The site on this VanZ-like domain-containing protein from Candidatus Azambacteria posed a mixed chemical problem: a long, mostly helical surface of aromatic and aliphatic side chains, interrupted by charges. A binder had to cover the oily stretches while leaving the charged groups with partners or water.

Target: MVIFLKKLFKHWLPVFLLAGLIFYLSNQPELKSGFEFDFYLRKAAHVLEYFALTFLLHRAFKSHGMENKKAMAFSAVIAFLYAASDEWHQSFVFGREGKISDVTIDGFGVLFYFFYYRLKNLGVIGRQIG

Starting design, an 84-residue minibinder with two helices: DDLDEAIEEVEFLLKVLERYAKFWIFQAFYLLKLKKDHDHHDDEEEKEALMMYEFVAIMFAIALILAKLTLKVLKRRRRRRRRQ

This is the structural model for those sequences.
Amino acid sequence: MVIFLKKLFKHWLPVFLLAGLIFYLSNQPELKSGFEFDFYLRKAAHVLEYFALTFLLHRAFKSHGMENKKAMAFSAVIAFLYAASDEWHQSFVFGREGKISDVTIDGFGVLFYFFYYRLKNLGVIGRQIG
Amino acid sequence: DDLDEAIEEVEFLLKVLERYAKFWIFQAFYLLKLKKDHDHHDDEEEKEALMMYEFVAIMFAIALILAKLTLKVLKRRRRRRRRQ
């Protein structure tokens, strides 16, 4: 029980904090008529957020002894499902064209982590993760 | 084995990326053509849509470059392993 609770706190708390931050930022009013630069920054932040979420999920699954590839697969699926659910939540505000694009943007974060993971896991860049 | 699996995974992803990038670029071109033909005036909504398509196109370009580079590196590593 204590060892399990320590793993939850160390590895899963960052996951839930980041997921909560993503949800909180998705609920914030956009700067209408604001800077075009702000639009690009928001989209870039989404890519980084989902890269980080995928990383934290991967780390969390591995902390339970999950095989490295299986942990990567679960992390990618959960991050993508979270992105889709977040877009579904936002659909009550705006039109449909933006929804598919936003999930696509978030998916690039997951994809970029996958490339990092394969290169790192095979020892191409730095030490193996596994 | 694991290196061969990684190469297959990246090759599959590259194919998927190329197909979806093509459809996305086609959709962006179609929207630009519609705007040009209409000379229409809901500019902020259309401007945001165009900015989104531009960002996504850039992300596809980066993803394709990264996938090709990753594949090149993995295949180079596979060649070195096979010589040994």

All structures and binding effects here came from computation, not measurement. Each trial mutated the parent sequence, meaning the best binder so far, and was compared with it.

The first trial evaluated F55I/T70A/R77Q, and the result was a much looser predicted binder. Binder Phe55 had nestled among the target's Tyr40, Lys43, Ala44, Val47 and Ile105, while Thr70 had touched Leu119 and Arg77 had hydrogen-bonded to the Leu122 backbone. No reliable placement emerged. Losing the large ring was a plausible cause, though it was not tested alone.

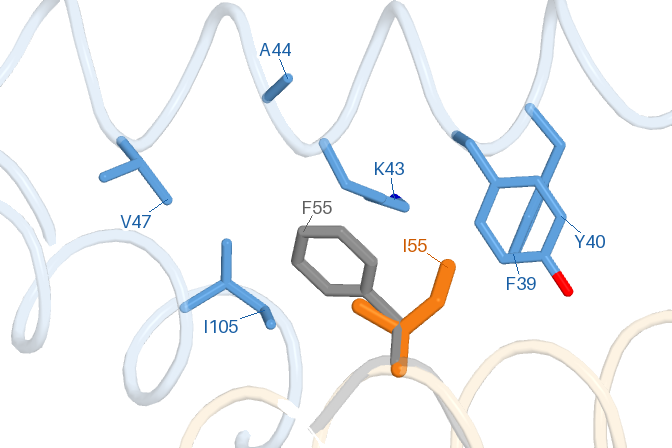
F55I near target Tyr40, Lys43, Val47 and Ile105, with the old side chain gray, the new one orange and target residues blue. Dashes in these pictures mark polar contacts in a single prediction; the description keeps to bonds found in a majority of the models.

The short version for F60L/A67E: far worse predicted binding. Binder Phe60 had lain against target Phe108, and Ala67 against Phe115. The variant could not be placed with confidence, perhaps because it pressed a carboxylate against an aromatic face.

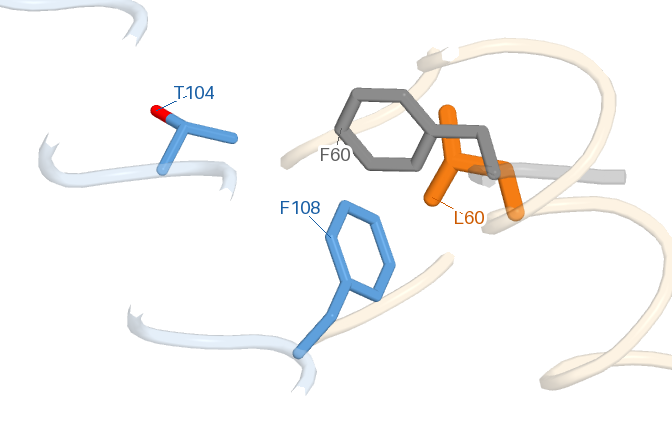
F60L beside target Thr104 and Phe108.

With V56I/R77E, the modelled association improved. Binder Ile56 kept the valine's contact with target Ile105 and also reached Ser101. Glu77 gave up the backbone hydrogen bond but formed a salt bridge with target Arg127. Either the extra carbon or the charge reversal could have helped, and both entered the parent sequence.

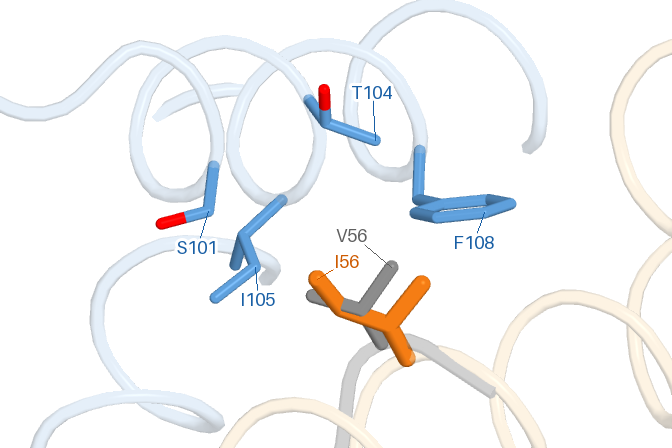
V56I near target Ser101, Thr104, Ile105 and Phe108.

After E9Y/M51W/T70V, the binder showed a large loss in predicted affinity. Its Glu9 had paired with target Lys69 and Arg118, Met51 had rested on Glu36, Phe39 and Tyr40, and Thr70 on Leu119. No dependable complex was found. Tyrosine could not replace the salt bridges, and a rigid indole may have fitted poorly where methionine could flex.

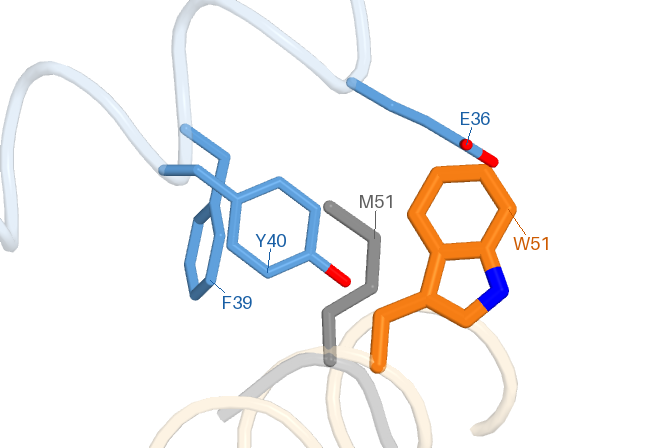
M51W, laid onto the parent's pose, near target Glu36, Phe39 and Tyr40.

Next came M59T/V73F, which gave a looser computed binder. Its Met59 had spanned target Val47, Phe108 and Phe112, whereas the short threonine reached only Phe108. Phe73, despite its size, merely grazed Leu119 and Val124, which the valine had contacted. Thinner hydrophobic coverage was a likely explanation.

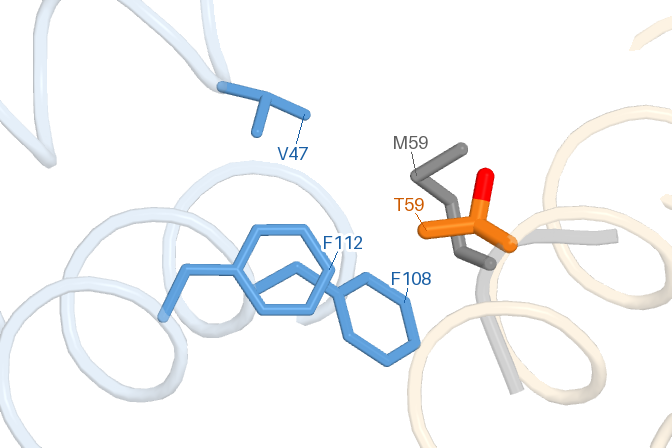
M59T near target Val47, Phe108 and Phe112.

For E9D/L66F/R80F, the prediction was much worse binding. Binder Asp9, one methylene shorter than glutamate, held target Arg118 but lost Lys69 and Phe114. Phe66 met the same rings as the leucine had, Phe112 and Phe115. Phe80 removed a positive charge near target Arg127 but found no lasting partner.

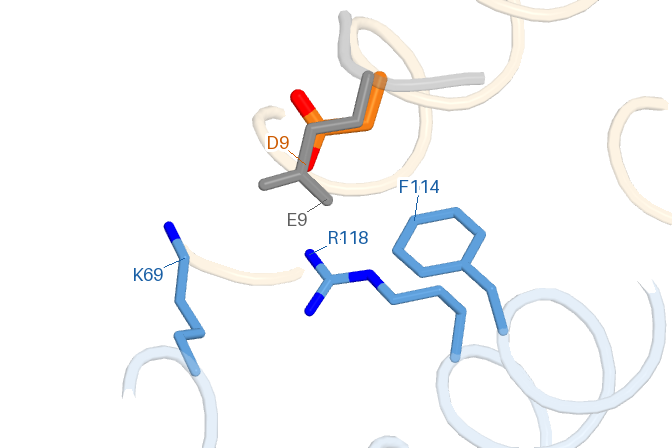
E9D near target Lys69, Phe114 and Arg118.

With D2E/A6E/M52S, the association deteriorated in the model. Binder Glu6 gained a salt bridge with target Arg118, but Glu2 lost the aspartate's contacts with Arg118 and Leu122. Ser52 only brushed Phe39 and Lys43, where methionine had contacted both along with Ser101 and Ile105. The new ion pair apparently did not cover these losses.

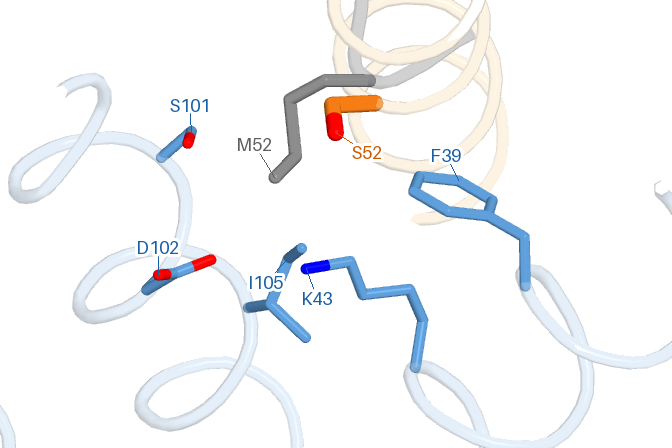
M52S near target Phe39, Lys43, Ser101 and Ile105.

After A6Q/L17K/R80F, predicted affinity fell. Binder Gln6 added a hydrogen bond to target Arg118, but Asp2 lost its salt bridge to that arginine. Lys17 hardly met target Leu111, the leucine's former partner, which suggested that a charge suited this oily spot poorly. Phe80 again made no stable contact.

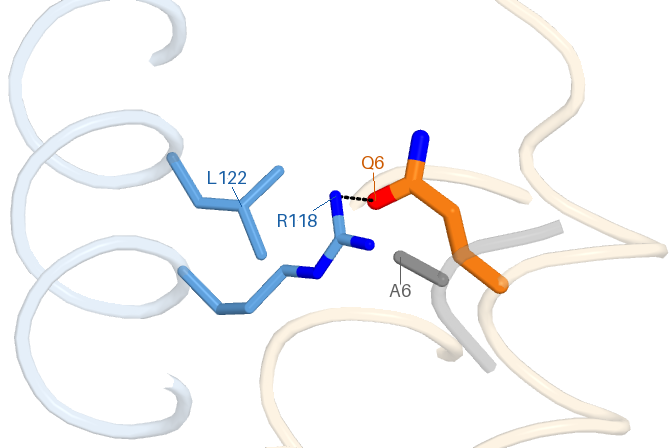
A6Q near target Arg118 and Leu122.

The trial of L3E/F55R produced a far looser predicted binder, with no trustworthy position on the target. Binder Leu3 had only skimmed target Leu122, so suspicion fell mainly on Arg55, which brought a positive charge into a largely nonpolar hollow beside target Lys43.

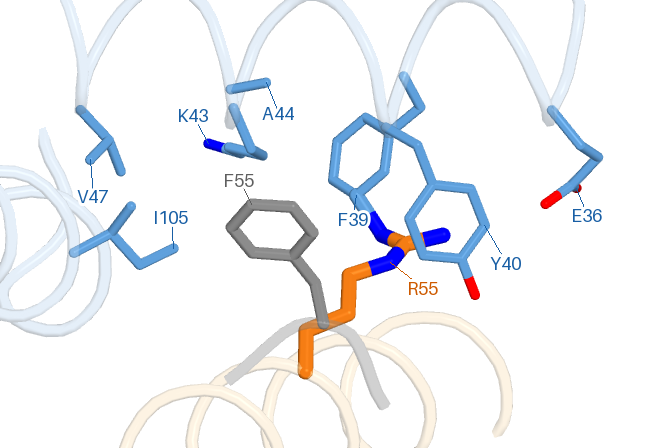
F55R near target Tyr40, Lys43, Ala44, Val47 and Ile105.

In brief, E5Y/K47Q/M52E meant little change in predicted binding. Binder Tyr5 and Gln47 gave up salt bridges with target Lys69 and Glu36, respectively. Glu52 still lay against Phe39, Ser101 and Ile105 and hydrogen-bonded to Ser101, although it sat near the like charge of Asp102. Its longer side chain may have preserved packing that serine could not. The parent sequence stayed.

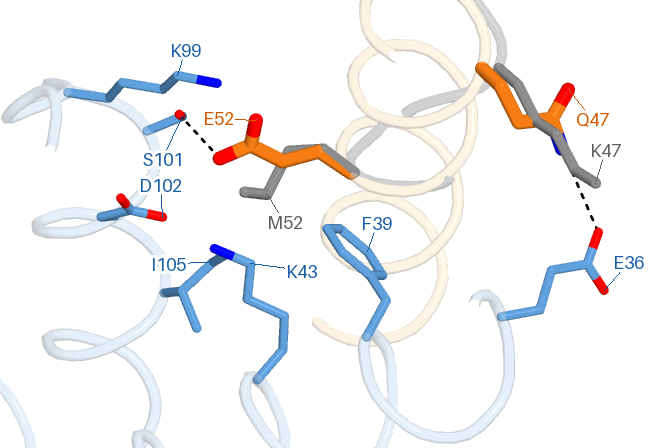
M52E and K47Q near target Glu36, Phe39, Ser101, Asp102 and Ile105.

With I56Q/I62S, the computed association held about level. Binder Gln56 kept target Ile105 but lost Ser101, and Ser62 retained little of the isoleucine's contact with Phe112. Both positions seemed to tolerate polar side chains, but neither mutation was kept.

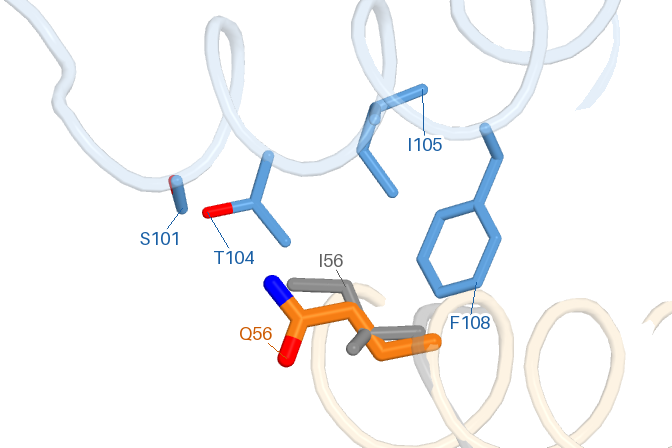
I56Q near target Ser101, Thr104, Ile105 and Phe108.

After E9D/L66Q, predicted affinity dropped steeply. Binder Asp9 again reached only target Arg118, and polar Gln66 kept Phe115 but lost Phe112. Elsewhere, binder Leu13 left target Leu111, and Asp2 left Arg118 and Leu122. Both Asp9 variants had fared badly, but both also changed position 66, so the causes could not be separated.

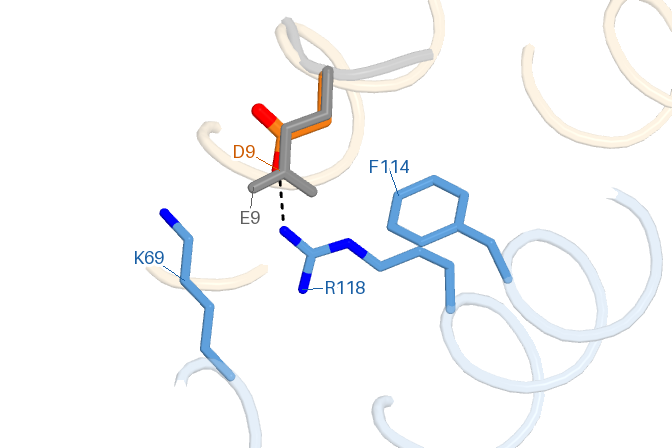
E9D near target Lys69, Phe114 and Arg118.

Evaluating E9Y/R80F gave a looser modelled binder. Its Tyr9 touched target Phe114 but lost both salt bridges, and binder Asp2 and Ala6 came away from Arg118. Phe80 still had no steady partner. Loss of the acid seemed the likelier cause, although Phe80 had also appeared only in weaker variants.

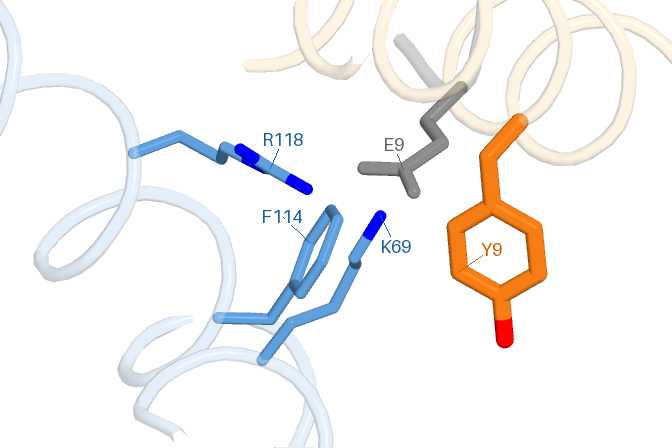
E9Y near target Lys69, Phe114 and Arg118.

The short version for F60Y/V73A/R83A: better predicted binding. Binder Tyr60 stayed on target Phe108, Ala73 only grazed Leu119 and Leu122 where valine had packed against Leu119 and Val124, and position 83 had no steady contact before or after. Binder Leu74 and Glu77 now met target Leu122, perhaps because alanine let the helix settle differently. The contacts did not clearly explain the gain. All three mutations joined the parent sequence.

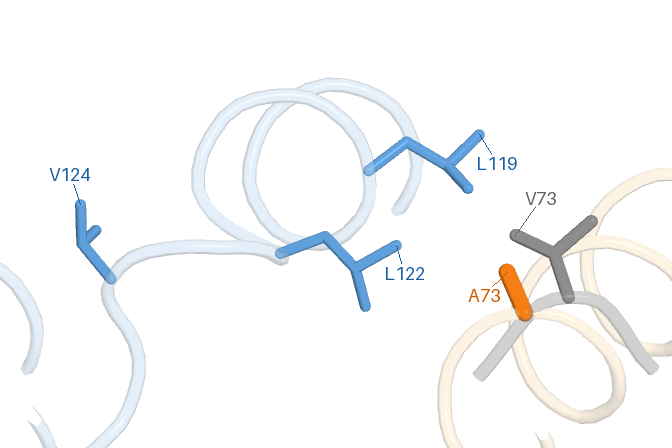
V73A near target Leu119, Leu122 and Val124.

With E5A/Y60L, the association seemed to hold in the model, and the parent sequence was retained. Binder Ala5 lost the salt bridge to target Lys69, while Leu60 still covered Phe108. A ring at position 60 therefore looked optional, which pointed to A67E as the likelier problem in the second trial.

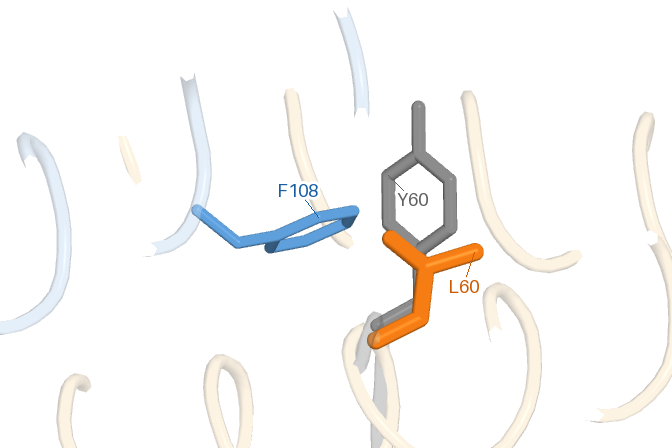
Y60L beside target Phe108.

After A6D/D37G/M59N, the binder lost computed affinity. Its Asp6 paired with target Lys69 and Arg118, and position 37 remained off the interface. Asn59 still touched Phe108 and Phe112, but binder Ala63 lost target Phe108 and Leu13 lost Leu111. An amide may have suited those rings less well than methionine, and glycine may have weakened the first helix.

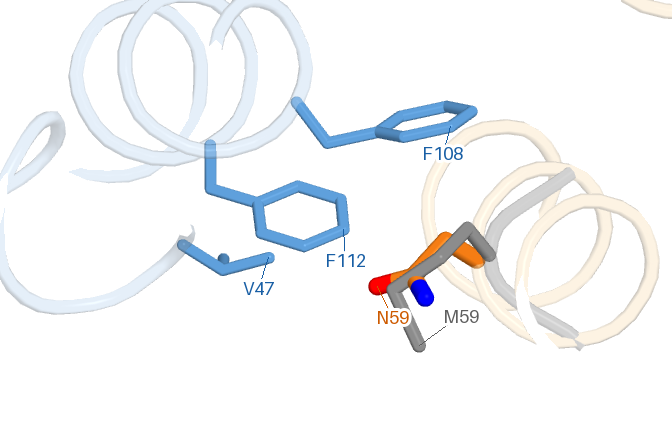
M59N near target Val47, Phe108 and Phe112.

The trial of E5W/A6V/E77W yielded a much looser predicted binder. Its Trp5 touched target Lys69 without the former salt bridge, Val6 stayed on Arg118, and Trp77 added Gly123 to the Leu122 contact. Meanwhile, binder Glu9 lost target Lys69 and Leu13 lost Leu111. The added bulk may have disturbed the seating of the first helix.

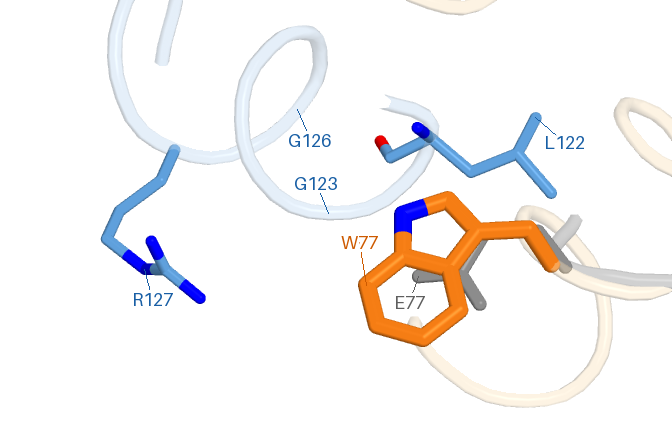
E77W near target Leu122, Gly123, Gly126 and Arg127.

For M59W/Y60G/E77W, the forecast was far worse binding, and no credible complex emerged. Binder Met59 and Tyr60 had together covered target Phe108, with Met59 also reaching Phe112, and Glu77 had touched Leu122. Crowding by tryptophan and a helix-weakening glycine were both possible causes.

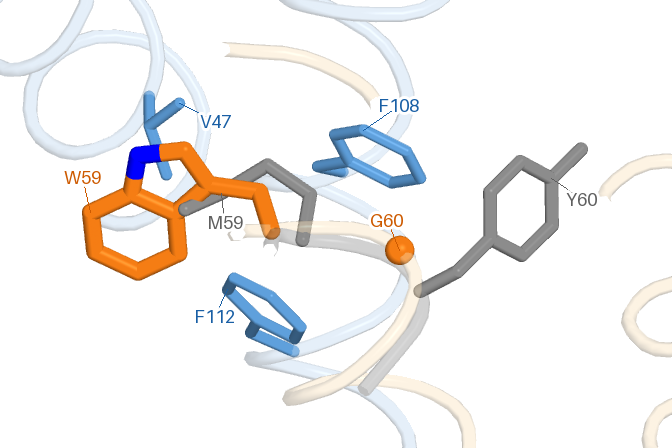
M59W and Y60G near target Val47, Phe108 and Phe112.

With D2Y/L13A/E77G, the modelled association deteriorated sharply and the binder shifted position. Its Leu13 had rested on target Leu111 and Phe114, whereas Ala13 only brushed Asp38. Neither Tyr2 nor Gly77 held a steady contact, and binder Met52 and Thr70 lost target Lys43 and Phe115, respectively. Shrinking Leu13 may have removed a hydrophobic anchor.

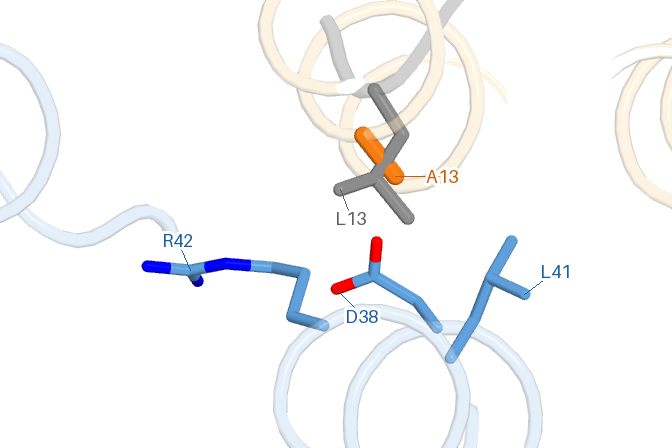
L13A, with the parent laid onto the variant's pose, near target Asp38, Leu41 and Arg42.

The best design overall carried V56I/F60Y/V73A/R77E/R83A. It was predicted to bind far better than the starting design, with a confidently modelled interface.

Final sequence: DDLDEAIEEVEFLLKVLERYAKFWIFQAFYLLKLKKDHDHHDDEEEKEALMMYEFIAIMYAIALILAKLTLKALKRERRRRRAQ

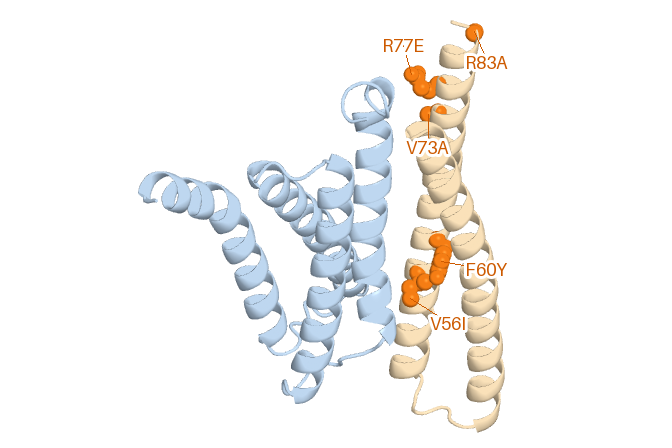
The whole final complex, with the target pale blue, the binder pale orange and side chains that differ from the start as orange spheres.

Because mutations always came in groups, the lessons for single positions remained inferences. The predictions favored a hydrophobic stripe along the binder's second helix: Met51 and Phe55 around target Tyr40, flexible Met59 across Phe108 and Phe112, Leu66 against Phe112 and Phe115, and small Ala67 facing Phe115. On the first helix, they favored Leu13 and Leu17 over target Leu111, small Ala6, and Glu9, long enough to reach both target Lys69 and Arg118. Near target Leu122, the preferred combination included a small residue at binder position 73 and glutamate at 77.

Binder position 52 accepted methionine or glutamate, 60 accepted a ring or leucine, 56 and 62 tolerated polar groups, and the salt bridges from 5 and 47 looked dispensable. The predictions argued against charges on the oily patches, shortened hydrophobic anchors, and tryptophan or glycine at the helical contact positions tried. Extra polar bonds to target Arg118 from position 6 did not rescue variants that lost packing elsewhere.